User: The target is ribosome-binding factor A from a Bdellovibrionales bacterium.

Target sequence: MAGPNRRILRVEKELRQLIAGYLTTGLKEPLMGLASVTRVQVSPDLRHGKVFVSIIGDQANRDDDWSLLEEQLPEIQRHVGRQLKMKYTPKVQLILDTSAEYADKIERMLAEVQKTGRSLAVEEDGDED

Starting minibinder: NKEEIEKELKEMLRQLFKKDKQLVKKALKGRRKILKAAREKGLSKKEARKLLKKMFKKYNERFEKIMDGIEEVLEKLLEVRQQ

Folding the sequences together gives this model.
Amino acid sequence: MAGPNRRILRVEKELRQLIAGYLTTGLKEPLMGLASVTRVQVSPDLRHGKVFVSIIGDQANRDDDWSLLEEQLPEIQRHVGRQLKMKYTPKVQLILDTSAEYADKIERMLAEVQKTGRSLAVEEDGDED
Amino acid sequence: NKEEIEKELKEMLRQLFKKDKQLVKKALKGRRKILKAAREKGLSKKEARKLLKKMFKKYNERFEKIMDGIEEVLEKLLEVRQQ
């Protein structure tokens, strides 16, 4: 079996897919913005999962949308528990992802890749418009 | 070789994030059009949310495909660096 990084990545993928599915069809109250899972970070012991959600839309509606989403966290947690085949279901924490800039997302993804090896990215790619 | 493979995987990642950025712009435009139509018809905020739900479902499905691709590239990068 691959190392612990692969197990964590698989749990992160499953959480992303389950929660994204819930955001797509399972919400009891529709939002004014589009809620999208941008990142999942599971603890090494697999007991906790941070789920980063961005809300695409107007800033004025973001607080209301976030409150509606947070009110549904217990149901999201139950959904994960029913679908995720693990002895202990990770406890989900929803985190509002306010890093709207494209460069932030790329830097986080590259940093995650680089923590397992030292790839020298001497120059930045052209992600600046 | 290993360096060429990493370069190709990084370029794939860049293209996937470009697709994500373009899809965000399209979702914002679609949202604005639906909200404009809802205001013209005098719909409540709750009714406008229901109209948005169908559009958001289609965009979420597209965002998920992009995220699946990003995850696959990251897994391959991890494999290349551990060899």

Expert: All structures and outcomes here come from computational prediction, not from experiments.

User: What do L52I, K57R, E64D and R81F do in the binder's second helix?

Expert: This mutant is predicted to bind far more weakly. Originally, L52 touches target M32, K57 meets target T24 and T25, E64 pairs with target R16, and R81 lies against target V113 and Q114. The mutant cannot be placed reliably, so the cause is unclear. The starting design remains the template.

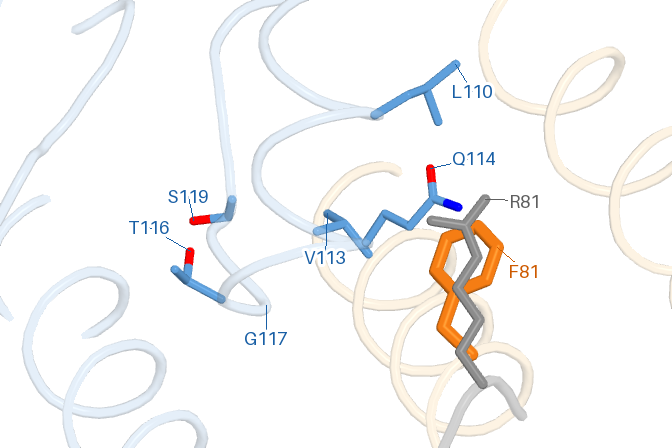
R81F is shown near target V113 and Q114, with the old side chain gray, the new one orange and target residues blue. Dashes in these pictures mark polar contacts in a single prediction; the description keeps to bonds found in a majority of the models.

User: What about F17G, R31W, E40A and K57L?

Expert: They are predicted to diminish binding greatly, leaving no dependable pose. In the first helix, glycine removes the ring that rests on target Y102, K105, I106 and M109, while tryptophan cannot reproduce R31's salt bridge to target D58. Either loss could matter.

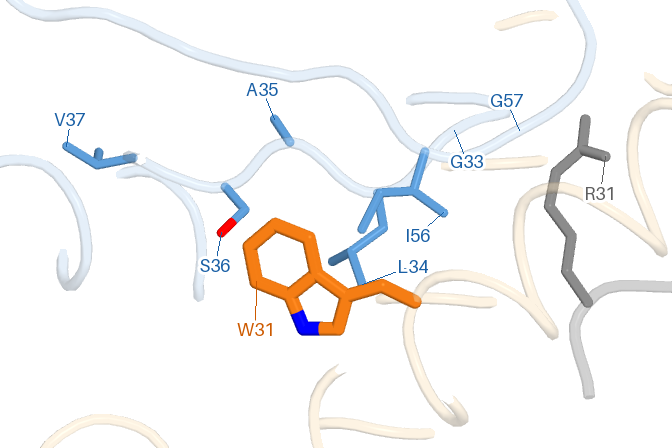
R31W is overlaid on the template's pose near target G33, I56 and G57.

User: And R14K, K45Q, R49N and N60S?

Expert: Much weaker binding is predicted. In the template, R14 hydrogen-bonds to target Y102, K45 and R49 touch target M32, R49 pairs with target E29, and N60 meets target T24. Shorter side chains may not reach, but the mutant's placement is too uncertain to tell.

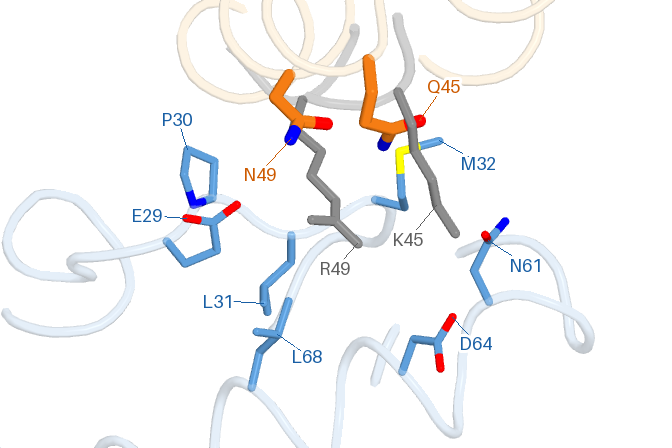
R49N and K45Q are overlaid on the template's pose near target E29, P30 and M32.

User: How do K18R, M67I, E71P and L78M fare?

Expert: The mutant is predicted to bind far more weakly. Binder I67 still touches target R16, but R18 loses the hydrogen bond to target Y102. Proline removes E71's salt bridge to target R16 and its contact with target K13, and may also distort the second helix.

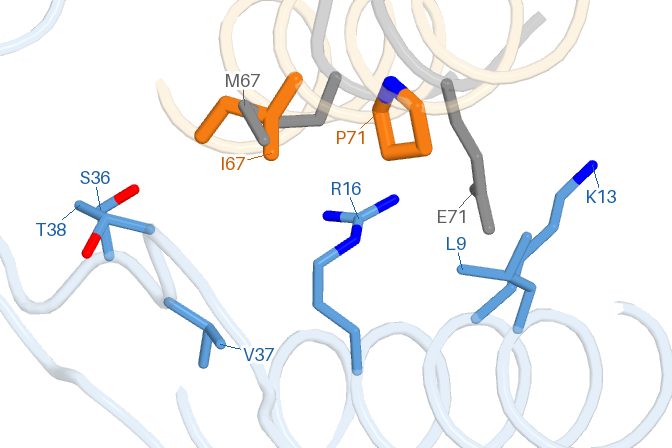
M67I and E71P appear beside target K13, R16 and T38.

User: What happens with R31H, E71D, L74K and E75I?

Expert: Together they are predicted to boost binding, and this mutant becomes the template. In a shifted pose, I75 settles against target L9, which glutamate only grazes, plausibly a better hydrophobic match. D71 keeps the salt bridge to target R16. H31 retains a hydrogen bond to target M32's backbone but gives up target D58, and K74 leaves target M109 and V113. No single mutation can take the credit.

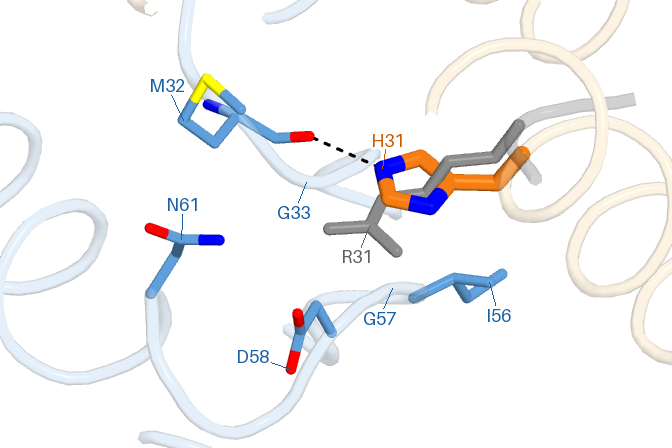
R31H is drawn with target M32, G57 and D58.

User: What do L77F and E79Y do to that template?

Expert: Predicted binding is about the same, so neither is kept. Near the second helix's end, F77 gains contact with target L110 and V113, while Y79 rests on target R6 as glutamate does. The pose shifts, and the added contacts bring no evident benefit.

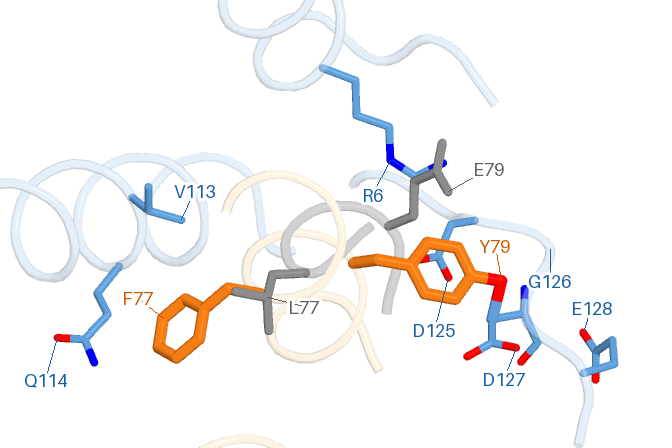
E79Y and L77F are shown with target R6, V113 and Q114.

User: And E6M, H31L, R49F and R81M?

Expert: These are predicted to diminish binding sharply. In the template, H31 meets target M32 and G57, and R49 lies on target P30 and M32, whereas E6 and R81 lack steady partners. That casts suspicion on positions 31 and 49, but there is no trustworthy mutant pose to check.

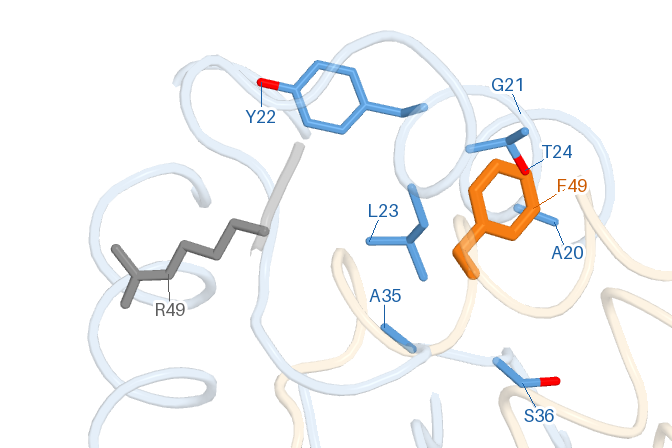
R49F is overlaid on the template's pose, with target A20, T24 and A35 drawn.

User: What about R49I with F56H?

Expert: This pair is predicted to bind more tightly and joins the template. In the second helix, I49 keeps arginine's contacts with target P30 and M32 and adds L31, so a compact, branched hydrophobic group may suit this loop. H56 stays on target G33 and L34 but loses M32. Their separate contributions are unknown.

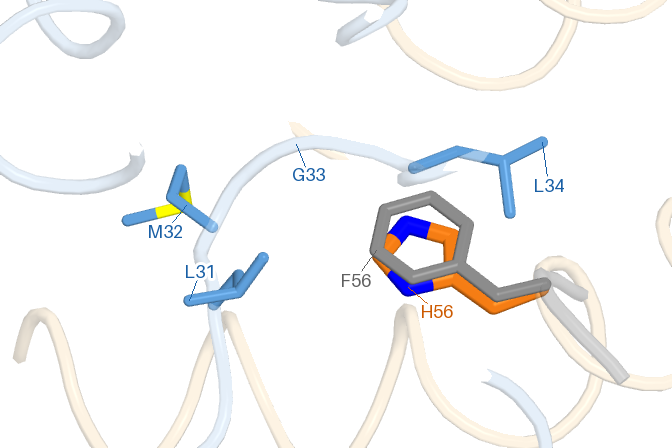
F56H appears beside target M32, G33 and L34.

User: How about F17Y, F63M, I70A and E79R?

Expert: The mutant is predicted to bind more weakly. Binder Y17 and M63 keep their predecessors' partners, but A70 no longer reaches target M109. R79 replaces a salt bridge to target R6 with a nearby like charge. Lost packing and repulsion are both plausible causes.

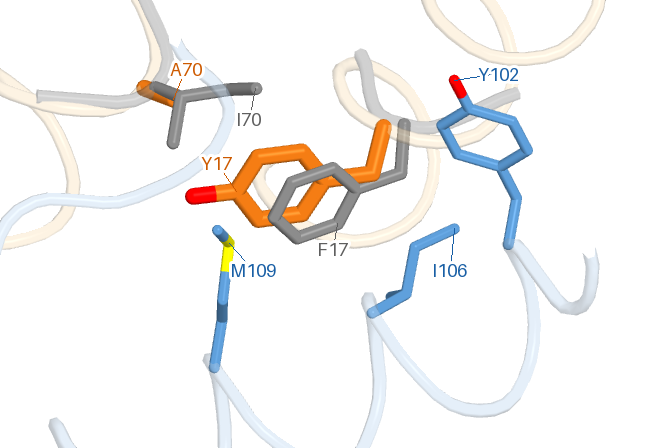
F17Y and I70A are drawn with target Y102, I106 and M109.

User: What follows from D20M and E64I?

Expert: A large loss of binding is predicted. The pose moves, and M20 gains contact with target I106. Midway along the second helix, I64 still touches target A20 but loses glutamate's salt bridge to target R16, suggesting that hydrophobic contact cannot replace this charge pair.

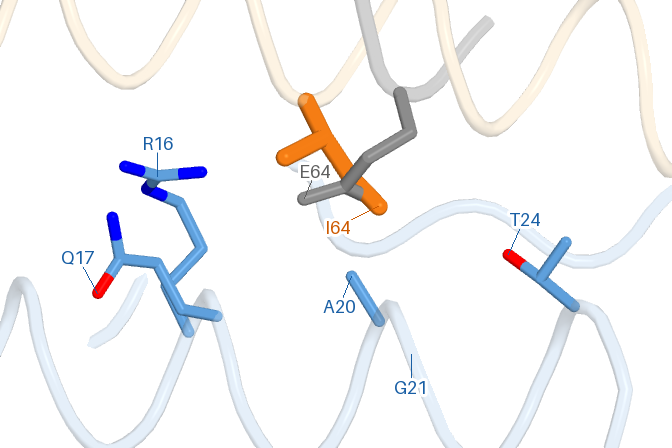
E64I is shown near target R16, Q17 and A20.

User: And K21H with N60H?

Expert: Predicted binding hardly changes, and the template stays. H21 gains contact with target Y102. H60 trades a hydrogen bond to target A35's backbone for one to target T24, while binder K57 loses its contact there. These exchanges may cancel out.

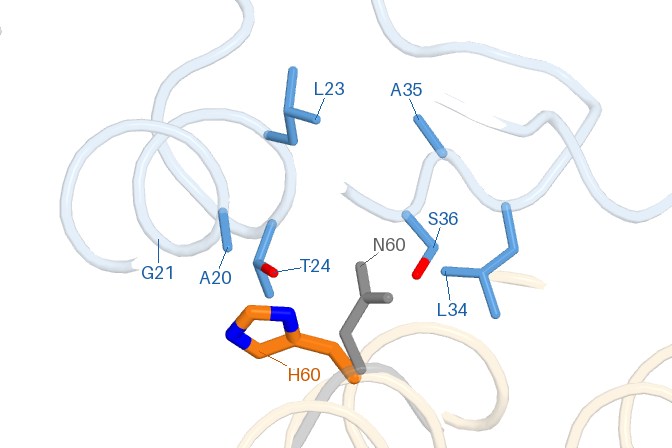
N60H appears with target A20, T24 and A35.

User: What do V24A, L35Y, D68E and R81I do?

Expert: They leave predicted binding roughly level and are not kept. A24 largely withdraws from target I56, while Y35 reaches target M32 and D58. E68 loses aspartate's bonds to target R16 and Q17, and I81 loses hydrogen bonds to the target backbone. Those interactions are perhaps dispensable, or offset by gains such as binder K53's new hydrogen bonds.

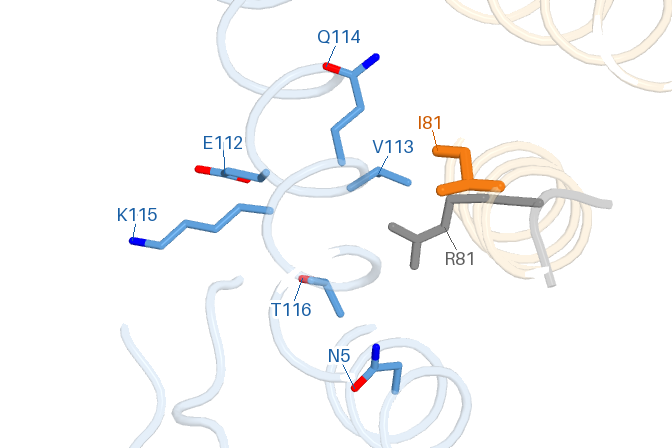
R81I is drawn beside target V113, Q114 and K115.

User: What if K21H comes with K18R?

Expert: The mutant is predicted to bind about as tightly as the template. In the first helix, H21 rests on target Y102 and R18 brushes it, where neither lysine has a steady partner. Extra contact here seems to offer little.

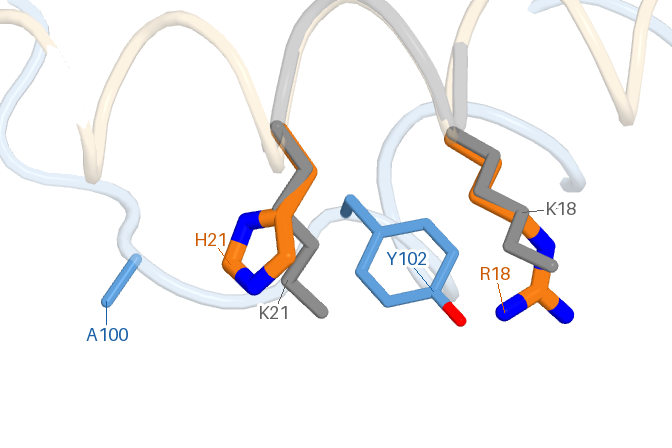
K21H and K18R are shown with target A100 and Y102.

User: And L13V with Y59L?

Expert: No real change in binding is predicted. Binder position 13 switches from target L110 to M109, and L59 sits against target L34, which tyrosine only skims. Both sites appear to tolerate smaller hydrophobic residues, but the template stands.

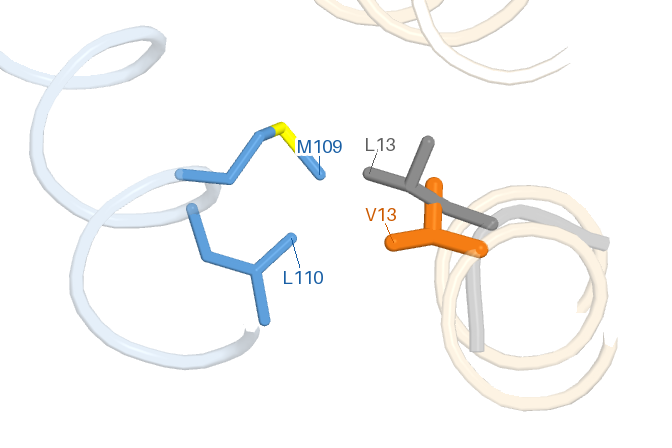
L13V appears near target M109 and L110.

User: How do E6A and L78Y fare?

Expert: Predicted binding stays similar, so neither is adopted. Binder position 6 has no steady target contact either way. Y78 covers target N5, R6 and L9 as leucine does, suggesting room for a ring but no reward.

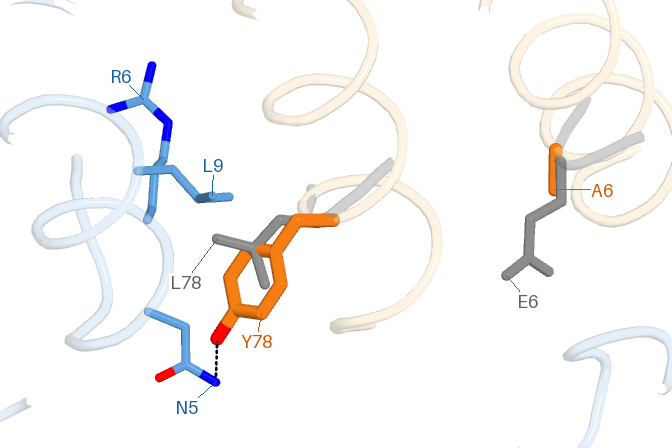
L78Y and E6A are shown with target N5, R6 and L9, with the old binder overlaid on the new pose.

User: What about D68E, D71W, K74R and R81M?

Expert: This set is predicted to diminish binding. W71 spreads over target L9, E12 and K13, R74 pairs with target E112, and M81 loses hydrogen bonds to the target backbone. Positions 68 and 71 both lose their salt bridges to target R16. Since an earlier mutant tolerates D68E, the further loss at 71 is a reasonable suspect.

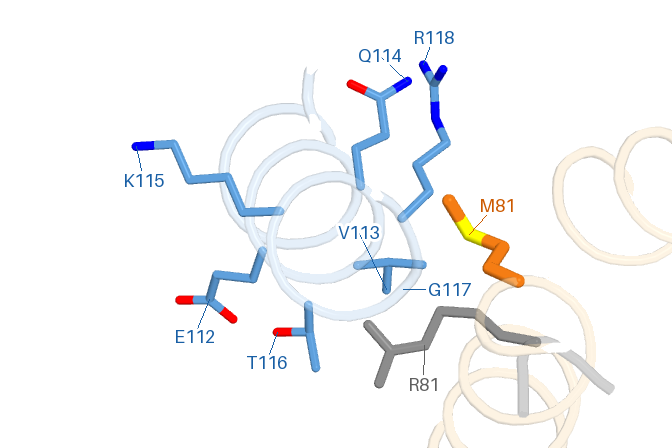
R81M is drawn with target V113, Q114 and G117.

User: And A27K, L35F, R39A and D71Q?

Expert: The mutant is predicted to bind much more weakly. Q71 leaves target K13 and R16 for L9, and K27 meets target L34 instead of I56. As the pose shifts, binder K45 and I49 lose target M32. Removing the acid at 71 may contribute, as may putting lysine beside hydrophobic residues.

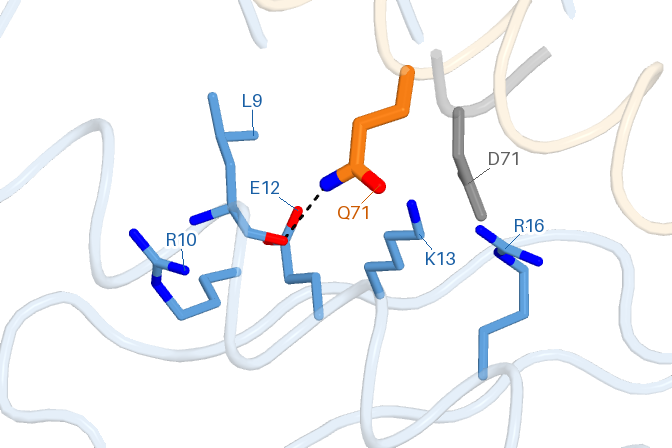
D71Q appears beside target L9, K13 and R16.

User: What happens with L78A and Q82A?

Expert: Binding is predicted to be essentially unchanged, and the template stays. A78 only grazes the target N5, R6 and L9 patch that leucine covers, and A82 loses a faint touch on target M1. In the shifted pose, binder E79 gains a salt bridge to target R10, possibly compensating.

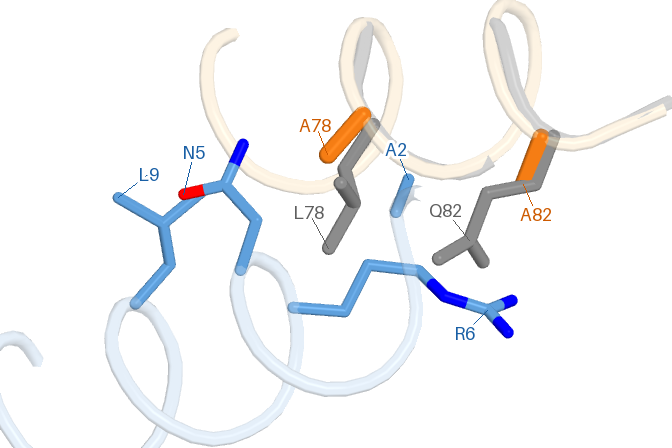
L78A and Q82A are shown with target N5, R6 and L9, with the old binder overlaid on the new pose.

User: And K10E with K57R?

Expert: They make little difference to predicted binding and are not kept. Binder position 10 goes from brushing target Q114 to brushing L110, so its charge probably matters little. R57 preserves lysine's charge and its contact with target T24.

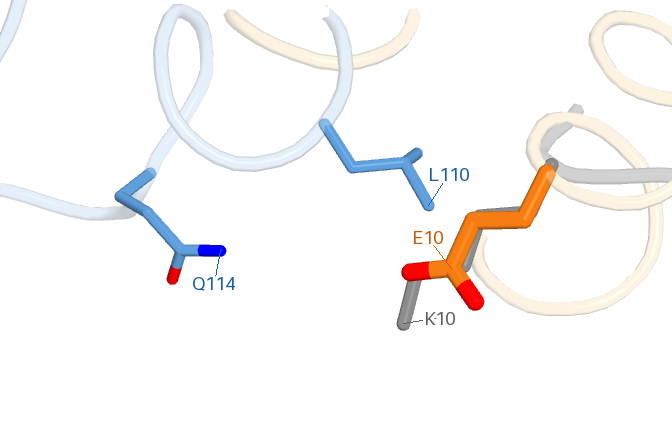
K10E is drawn near target L110 and Q114.

User: Which design comes out best overall?

Expert: The template carrying R31H, R49I, F56H, E71D, L74K and E75I. It is predicted to bind far more tightly than the start, with a confidently modelled interface.

Its sequence: NKEEIEKELKEMLRQLFKKDKQLVKKALKGHRKILKAAREKGLSKKEAIKLLKKMHKKYNERFEKIMDGIDEVKIKLLEVRQQ

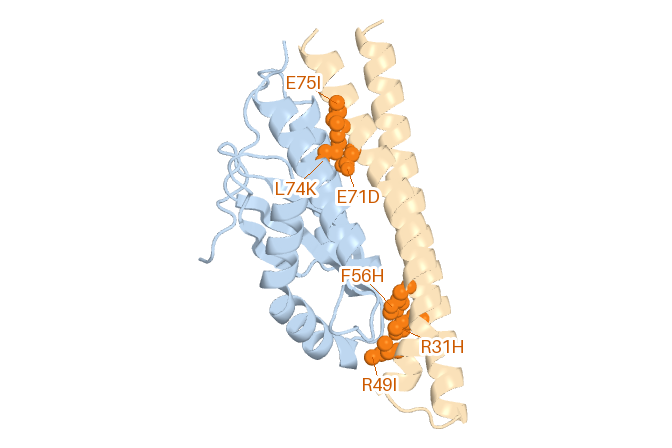
The whole complex shows the target in pale blue, the binder in pale orange and side chains that differ from the start as orange spheres.

User: What does this target want from a binder?

Expert: The predictions favor acidic side chains around target R16, supplied by binder E64, D68 and D71. Every mutant that removes the acid at 64 or 71 is predicted to bind more weakly, while the bridge from 68 seems more expendable. Because mutations always come in groups, these assignments are inferences.

Around that charged center, the predictions favor hydrophobic contact: binder I75 on target L9, I49 on the target's P30 to M32 loop, F17 and I70 on target M109, and A27, L28 and F63 on target I56. Histidines fit at binder positions 31 and 56, while positions 10, 21 and 78 tolerate change.

They argue against proline within the second helix, a positive charge facing target R6, lysine at binder position 27, and cutting positions 17 or 70 down to tiny residues. Extra contacts at the edges are not enough by themselves to boost predicted binding.